Edits to a nanobody modeled against a PqqD family protein

The target is a PqqD family protein from Actinomycetes, or possibly one domain of it.

Target sequence: MSEEPTIRLRPGAVSWREAEGEVIALDLGTSDYLGVNATGAALWTRIAEGSTEAELVGVLQAQFDVSADRAAADVAAFVGDLRTRGLLET

Starting nanobody, numbered sequentially along the chain: QVQLQESGGGLVQPGGSLRLSCAASGTISDYSPMGWYRQAPGKERELVASITGYWLFSYAESVEGRFTISRDNVKNTLYLQMNSLKPEDTAMYYCRDEESDSWGQGTQVTVSS

The two are predicted to dock like this:
């Protein structure tokens, strides 16, 4: 196992689409609707393909004018919420 | 310890609108998930809407498209804009901060003709 695990959406967990730079998703386990704004969509789409936490931090820094510390905190909170919802591969 | 106080509930006719507010005392992290829950008489408390950071919003199927959650971290306040209200939305509405597991005392919403 690598020291930097891949973060990826669990197959069958959500039905989602990108619209106008945002993401609209249906949690297939709970029937909850999720909305993800442009910042979160940049993370979501990379996680759908499989990514690392470091790569996600780089995505925010490259696309948005944020510090490394803020980007790391944003990624941790975003990934943490997806994990709590059971949307990520284990 | 975070203390939460809801306001803005009331009696409204079907099709009406209300905006609920949840004022927090103490510091709430920008990243703490916060949510609105509701409980009708004889039913279990259910999640209505939640917000994490400024970028991830979640809505129960029954309110999607009618309710909007938002937060103002400067005012330390969570909001729920409730449009196109139905009698089925009648319930006590509670605010929750997930990190501290803090709940407000609730505000009653009654939708009746």
């Amino acid at each position: 196992m690598s020291e930097e695990p891949t973060i990826r959406l669990r197959p069958g967990a959500v039905s989602w689409r990108e619209a106008e730079g945002e993401v609209i998703a249906l949690d297939l386990g709970t029937s909850d609707y999720l909305g993800v704004n442009a910042t979160g969509a940049a993370l979501w789409t990379r996680i759908a393909e499989g990514s690392t936490e470091a790569e996600l931090v780089g995505v925010l820094q490259a696309q948005f004018d944020v510090s490394a510390d803020r980007a790391a905190a944003d990624v941790a909170a975003f990934v943490g919420d997806l994990r709590t919802r059971g949307l990520l591969e284990t | 310890q975070v203390q939460l106080q809801e306001s803005g509930g009331g009696l409204v006719q079907p099709g009406g609108s209300l905006r609920l507010s949840c004022a927090a005392s103490g510091t709430i992290s920008d990243y703490s998930p916060m949510g609105w829950y509701r409980q009708a008489p004889g039913k279990e408390r259910e999640l209505v809407a939640s917000i994490t950071g400024y970028w991830l919003f979640s809505y129960a199927e029954s309110v999607e498209g009618r309710f909007t959650i938002s937060r103002d971290n400067v005012k330390n306040t969570l909001y729920l804009q409730m449009n196109s209200l139905k009698p089925e939305d009648t319930a006590m509405y509670y605010c929750r901060d997930e990190e501290s597991d803090s709940w407000g005392q609730g505000t009653q919403v009654t939708v009746s003709s």

All structures here are computed models, so every effect on binding is a prediction and not a measurement.

1. Introduced into the starting design, Tyr54Trp produces a predicted loss in binding. This CDR2 residue hydrogen bonds through its backbone to Asn37, in a target loop, and tryptophan keeps that bond. The larger ring adds no contact, and the contacts do not explain the loss. The starting design remains the current lead.

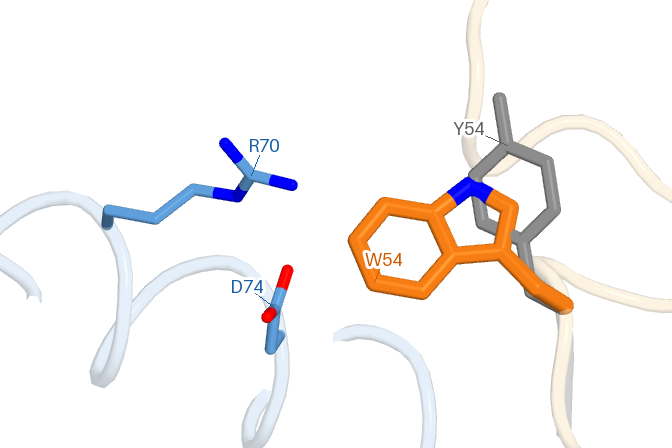
Tyr54Trp is shown near target Arg70 and Asp74, with the old side chain in gray, the new one in orange and target residues in blue. Throughout, dashed lines are the polar contacts of just the one model drawn; only those that persist from model to model count as bonds in the text.

2. For Asp30Gly and Tyr31Asn together, the prediction is a large regression from the current lead. In CDR1, Asp30 forms a salt bridge with target Arg70, while Tyr31 hydrogen bonds to target Arg70 and Asp74 and lies against both, along with Ala73 and Ala77. The variant cannot be placed reliably on the target and is dropped. Removing a charge and a ring at once probably weakens the hold on this helix, but their shares cannot be separated.

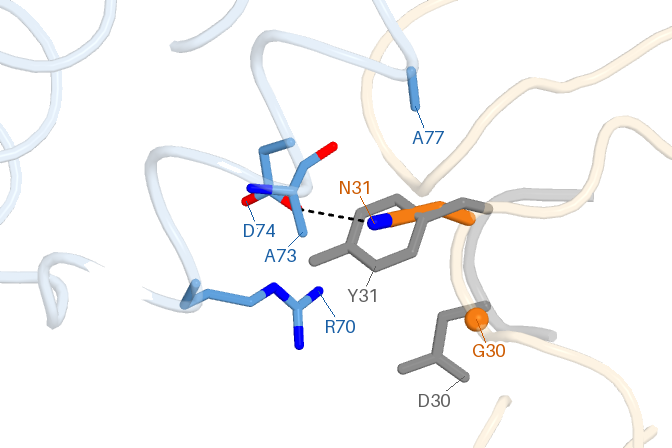
Tyr31Asn and Asp30Gly are shown with target Arg70, Ala73, Asp74 and Ala77.

3. Modeling Asp30Asn suggests poorer binding. Asparagine is close to aspartate in size but lacks the charge needed for a salt bridge with target Arg70. The variant's placement is uncertain, so the importance of that charge is an inference. Asp30 stays.

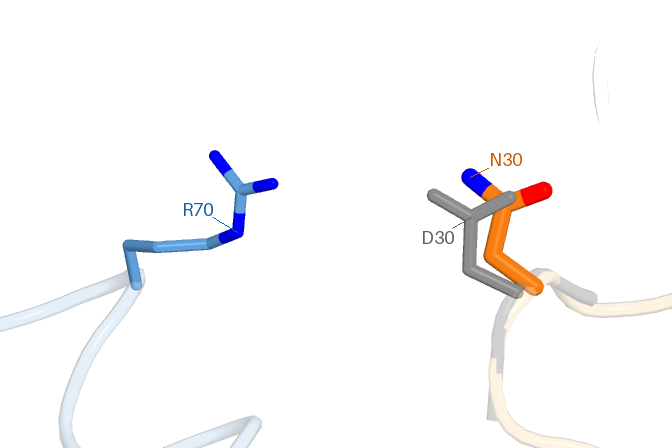
Asp30Asn is shown with target Arg70.

4. Predicted binding by the Thr52Ala variant far surpasses that of the current lead. In CDR2, threonine both touches and hydrogen bonds to the target's helical Asp81, whereas alanine only touches it. Binder Trp55 gains a hydrogen bond to Asp81, while binder Ser50 loses its bond to target Arg85 and binder Leu56 leaves Asp81. The smaller side chain may let the loop settle so that Trp55 takes over the polar role. This variant becomes the current lead.

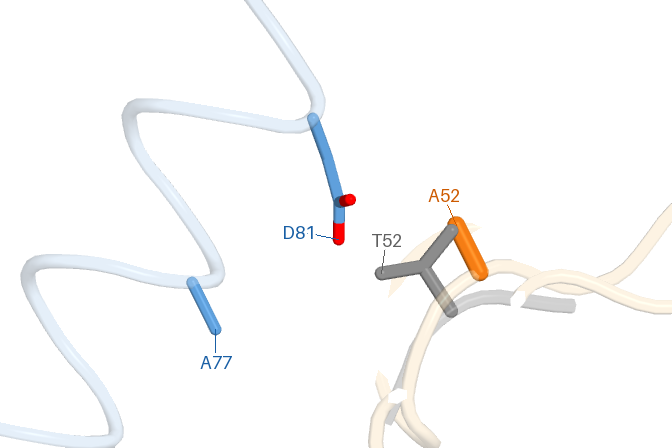
Thr52Ala is shown with target Ala77 and Asp81.

5. Introduced together, Tyr54Phe and Phe57Val produce a large predicted loss. In the current lead, binder Tyr54 also hydrogen bonds to target Arg70 and Asp74. Phenylalanine, lacking the hydroxyl, gives up both bonds and rests against target Thr39, retaining the backbone bond to Asn37. Val57 keeps the main-chain pairing with Gly35 in the target's strand and packs against it, and binder Ser50 and Leu56 gain contact with target Arg85. The missing hydroxyl or the missing ring at 57 could be responsible, and neither edit is kept.

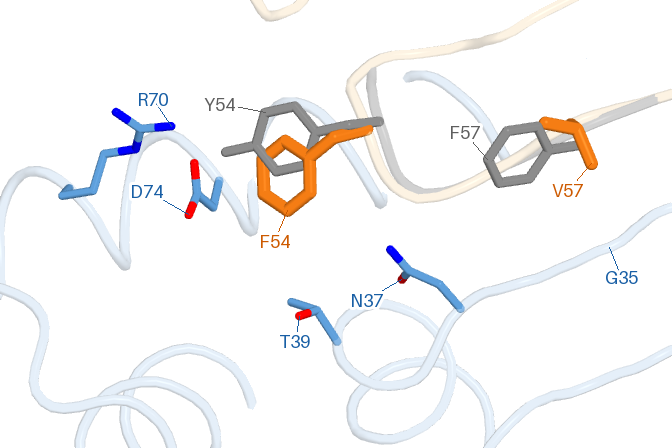
Tyr54Phe and Phe57Val are shown with target Gly35, Asn37, Thr39, Arg70 and Asp74.

6. For Ala52Gly with Tyr54Leu, the prediction is a large regression. Glycine removes the methyl group that meets target Asp81, and leucine cannot make tyrosine's side-chain bonds to target Arg70 and Asp74. No dependable binding arrangement emerges. A more flexible CDR2 and the loss of the ring are both plausible causes, and the pair is discarded.

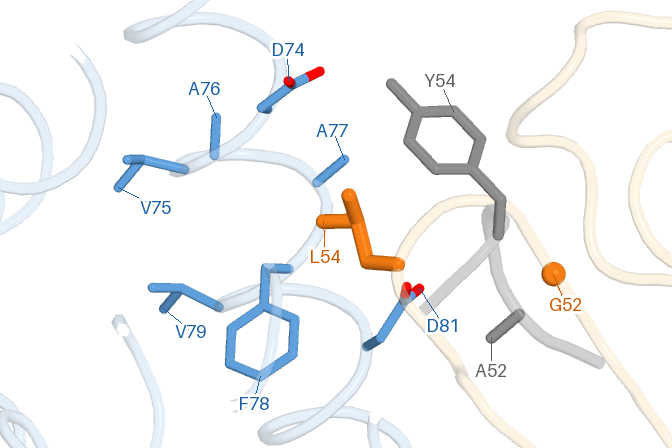
Tyr54Leu and Ala52Gly are laid onto the earlier design's pose, with target Asp74, Val75, Ala76, Ala77, Phe78, Val79 and Asp81.

7. Modeling Asp30Glu suggests better binding. In the current lead, binder Asp30 no longer holds a steady contact with the target. Glutamate carries the same charge one methylene farther out and restores the salt bridge to target Arg70, presumably through its longer reach. Binder Tyr54 also gains packing against target Thr39 and Asp74. Glu30 joins Ala52 in the current lead.

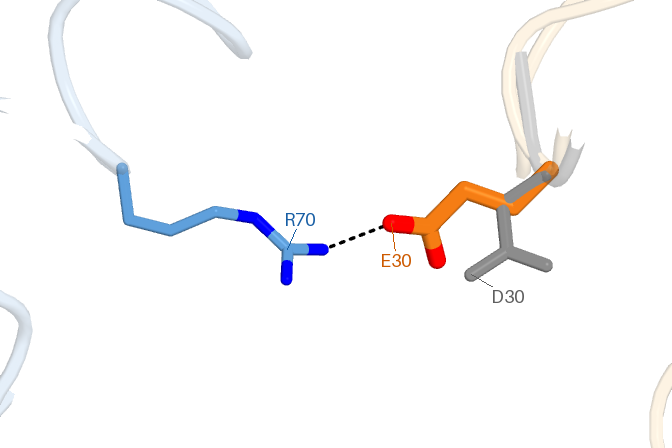
Asp30Glu is shown with target Arg70.

8. Predicted binding by the Tyr54Trp variant, now built on Glu30 and Ala52, resembles that of the current lead. Tryptophan keeps the backbone bond to target Asn37 and the packing on Asp74, but loses tyrosine's hydrogen bond to Asp74 and its contact with Thr39. The broader ring may compensate. Since the same edit was unfavorable in the starting design, its effect appears to depend on its surroundings. Tyr54 is retained.

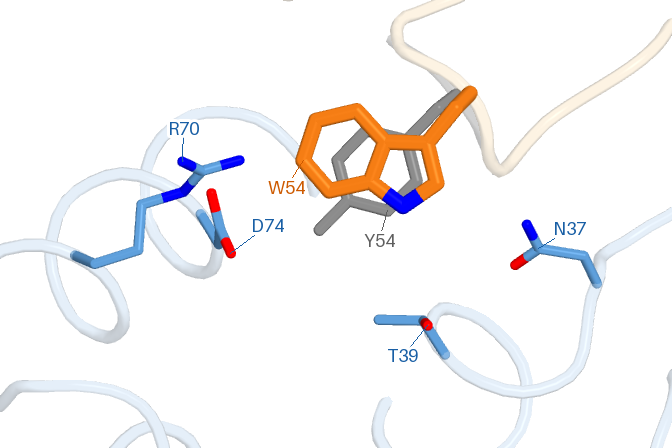
Tyr54Trp is shown with target Asn37, Thr39, Arg70 and Asp74.

9. Introduced into the current lead, Trp55Arg produces a large predicted loss. This CDR2 tryptophan links two parts of the site: its backbone pairs with that of target Asn37, while its side chain lies against Asp74, Ala77 and Phe78 and hydrogen bonds to Asp81. With arginine, the complex has no reliable pose. A positive charge might seem suited to the two aspartates, but it probably cannot replace a broad, rigid ring on the nonpolar surface between them. Trp55 stays.

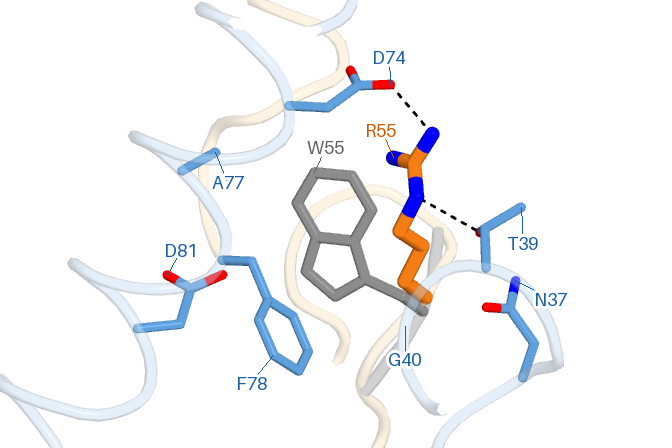
Trp55Arg is shown with target Asn37, Thr39, Gly40, Asp74, Ala77, Phe78 and Asp81.

10. For Gly53Lys, the prediction is a large regression. This CDR2 glycine only grazes target Asp81, and the lysine variant cannot be positioned with confidence despite the complementary charge. There may be no room for a long side chain, or the loop may need a backbone shape that glycine adopts more easily. Gly53 is kept.

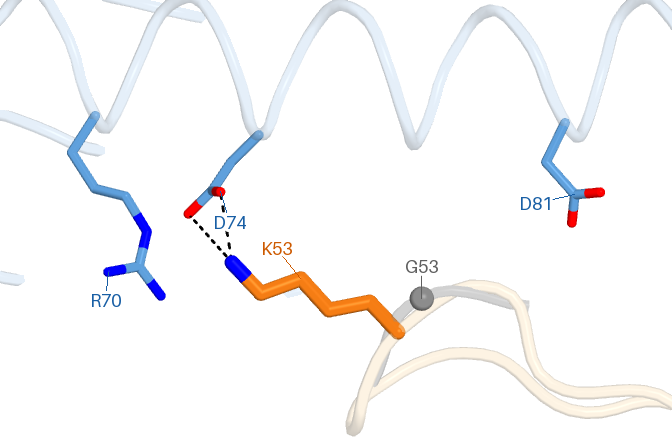
Gly53Lys is shown with target Arg70, Asp74 and Asp81.

11. Modeling Pro33Thr together with Tyr54Trp suggests better binding. Binder residue 33, in CDR1, has only marginal contact with target Asp81 before and after. Trp54 again keeps the bond to target Asn37 and the packing on Asp74 while giving up tyrosine's other contacts, and binder Phe57 now packs against target Gly35. Because Tyr54Trp alone was neutral in this background, the gain seems to depend on Thr33, perhaps through a change in loop shape, although Thr33 is not tested without Trp54. Both edits enter the current lead.

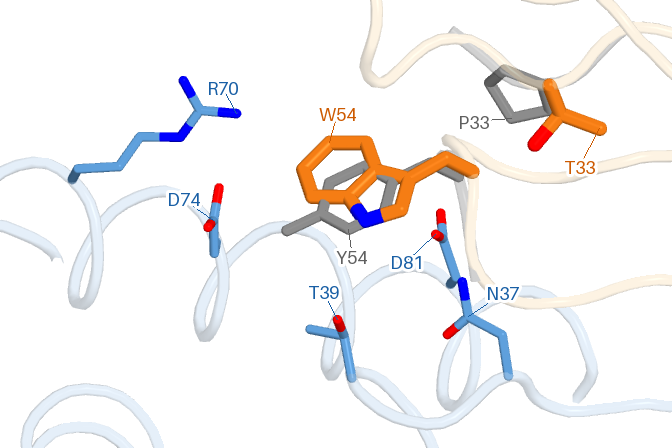
Tyr54Trp and Pro33Thr are shown with target Asn37, Thr39, Arg70, Asp74 and Asp81.

12. Predicted binding by the Tyr59Arg variant falls far behind that of the current lead. This CDR2 position pairs its backbone with that of Tyr33 in the target's strand, and arginine preserves the bond. Binder Phe57 loses its packing on target Gly35, while binder Ser50 regains a hydrogen bond to target Arg85. These shifts hardly account for so large a loss, though the tyrosine ring may help support the binder's own strand. The edit is dropped.

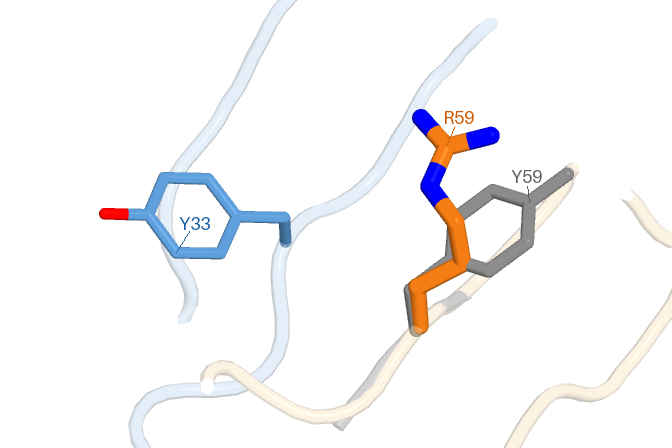
Tyr59Arg is shown with target Tyr33.

13. Introduced together, Tyr31Gln and Ser58Phe produce a large predicted loss. Glutamine keeps the hydrogen bond to target Asp74 and the contact with Ala77, but no longer packs on Ala73 or Asp74. In CDR2, Phe58 trades serine's hydrogen bond to target Arg85 for packing on Arg85 and Leu34. Binder Trp55 also shifts toward target Thr39, Gly40 and Leu43, losing Ala77 and its bond to Asp81. That displacement may be costly, but it cannot be assigned to either edit, and both are set aside.

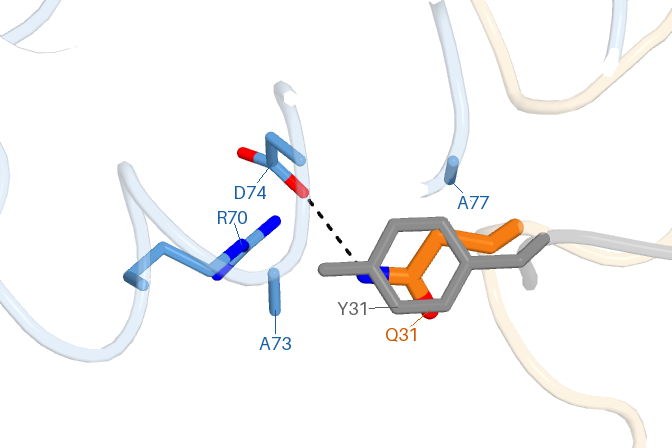
Tyr31Gln is shown with target Arg70, Ala73, Asp74 and Ala77.

14. For Tyr59Ser, the prediction is a regression from the current lead. The backbone bond to target Tyr33 again survives, so the contacts offer no explanation. Since both a small polar residue and a long charged one fare worse here, a supporting role for the ring remains plausible. Tyr59 stays.

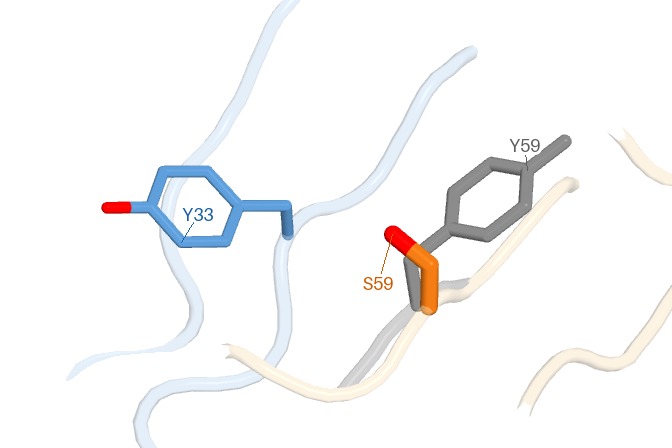
Tyr59Ser is shown with target Tyr33.

15. Modeling Ala52Phe suggests poorer binding. Phenylalanine touches target Asp81, as alanine does, and gains no further partner. With threonine also less favorable than alanine, the likely reading is that extra bulk fits poorly beside this charged residue. Ala52 is retained.

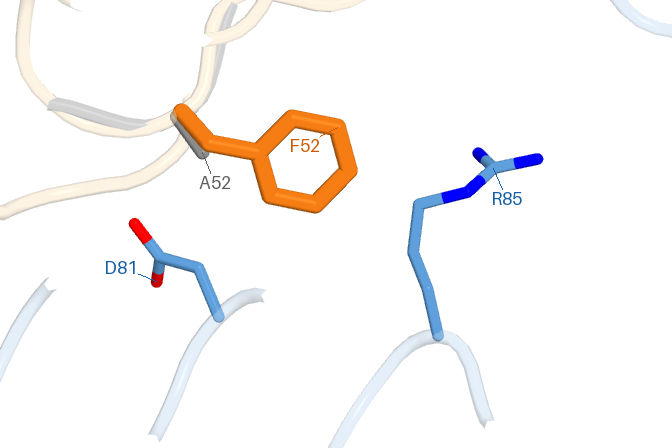
Ala52Phe is shown with target Asp81 and Arg85.

16. Predicted binding by the Tyr31Met variant trails that of the current lead by a wide margin. Methionine still rests on target Asp74 and Ala77, but loses the contact with Ala73 and the hydrogen bond to Asp74. A flexible nonpolar chain appears to replace neither tyrosine's flat surface nor its hydroxyl, and the edit is not adopted.

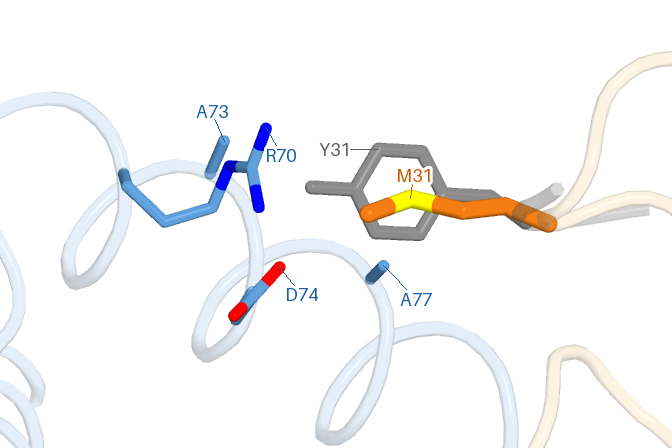
Tyr31Met is shown with target Arg70, Ala73, Asp74 and Ala77.

17. Introduced into the current lead, Tyr31Phe produces a predicted loss. The ring still covers target Ala73 and Ala77, but without the hydroxyl it neither bonds to nor packs on Asp74. The loss is smaller than with methionine, suggesting that ring and hydroxyl both contribute. Tyr31 stays.

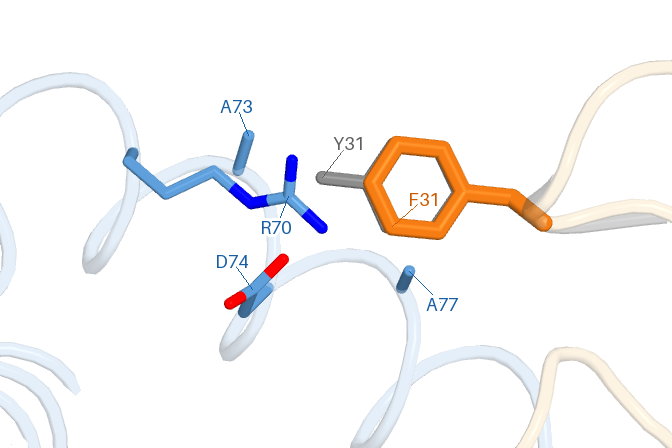
Tyr31Phe is shown with target Arg70, Ala73, Asp74 and Ala77.

The best design overall is variant 11, which carries Asp30Glu, Pro33Thr, Thr52Ala and Tyr54Trp. It is predicted to bind far better than the starting nanobody, and its interface is modeled with confidence.

Final sequence: QVQLQESGGGLVQPGGSLRLSCAASGTISEYSTMGWYRQAPGKERELVASIAGWWLFSYAESVEGRFTISRDNVKNTLYLQMNSLKPEDTAMYYCRDEESDSWGQGTQVTVSS

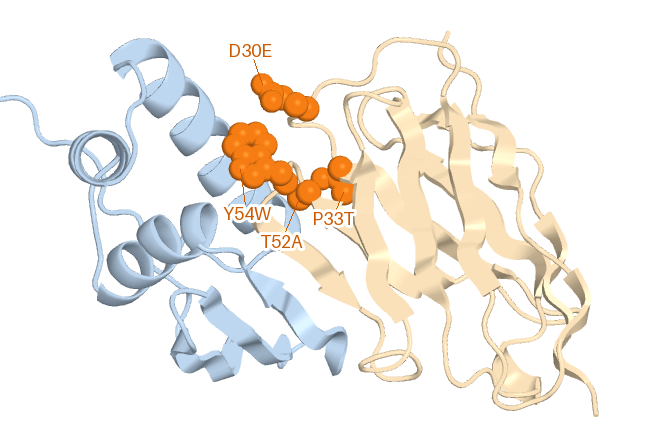
The final complex is shown with the target in pale blue, the binder in pale orange and the side chains that differ from the start as orange spheres.

The predictions favor a binder that holds both the target's helical face, from Arg70 to Arg85, and its neighboring strand. On the helix, they favor an acid at binder position 30 long enough to reach Arg70, and a tyrosine at 31 that covers Ala73 and Ala77 while bonding to Asp74. Binder Trp55 is central, lying on target Asp74, Ala77 and Phe78 and bonding to Asp81. Beside it, the models prefer a small alanine at 52 and glycine at 53. Position 54 suits tyrosine or tryptophan depending on context, with tryptophan advantageous only alongside binder Thr33.

Along the strand and adjoining loop, the backbones of binder residues 55, 57 and 59 pair with target Asn37, Gly35 and Tyr33, respectively. Tyrosine is favored at 59 even though its visible bond uses only the main chain. Binder Ser58 bonds to target Arg85, and framework Glu61 and Glu64 rest on target Tyr33, although none of these three is tested alone. The predictions disfavor neutralizing position 30, removing the ring or hydroxyl at 31, adding bulk at 52, and placing lysine at 53 or arginine at 55 or 59, however inviting the target's aspartates may make a positive charge appear.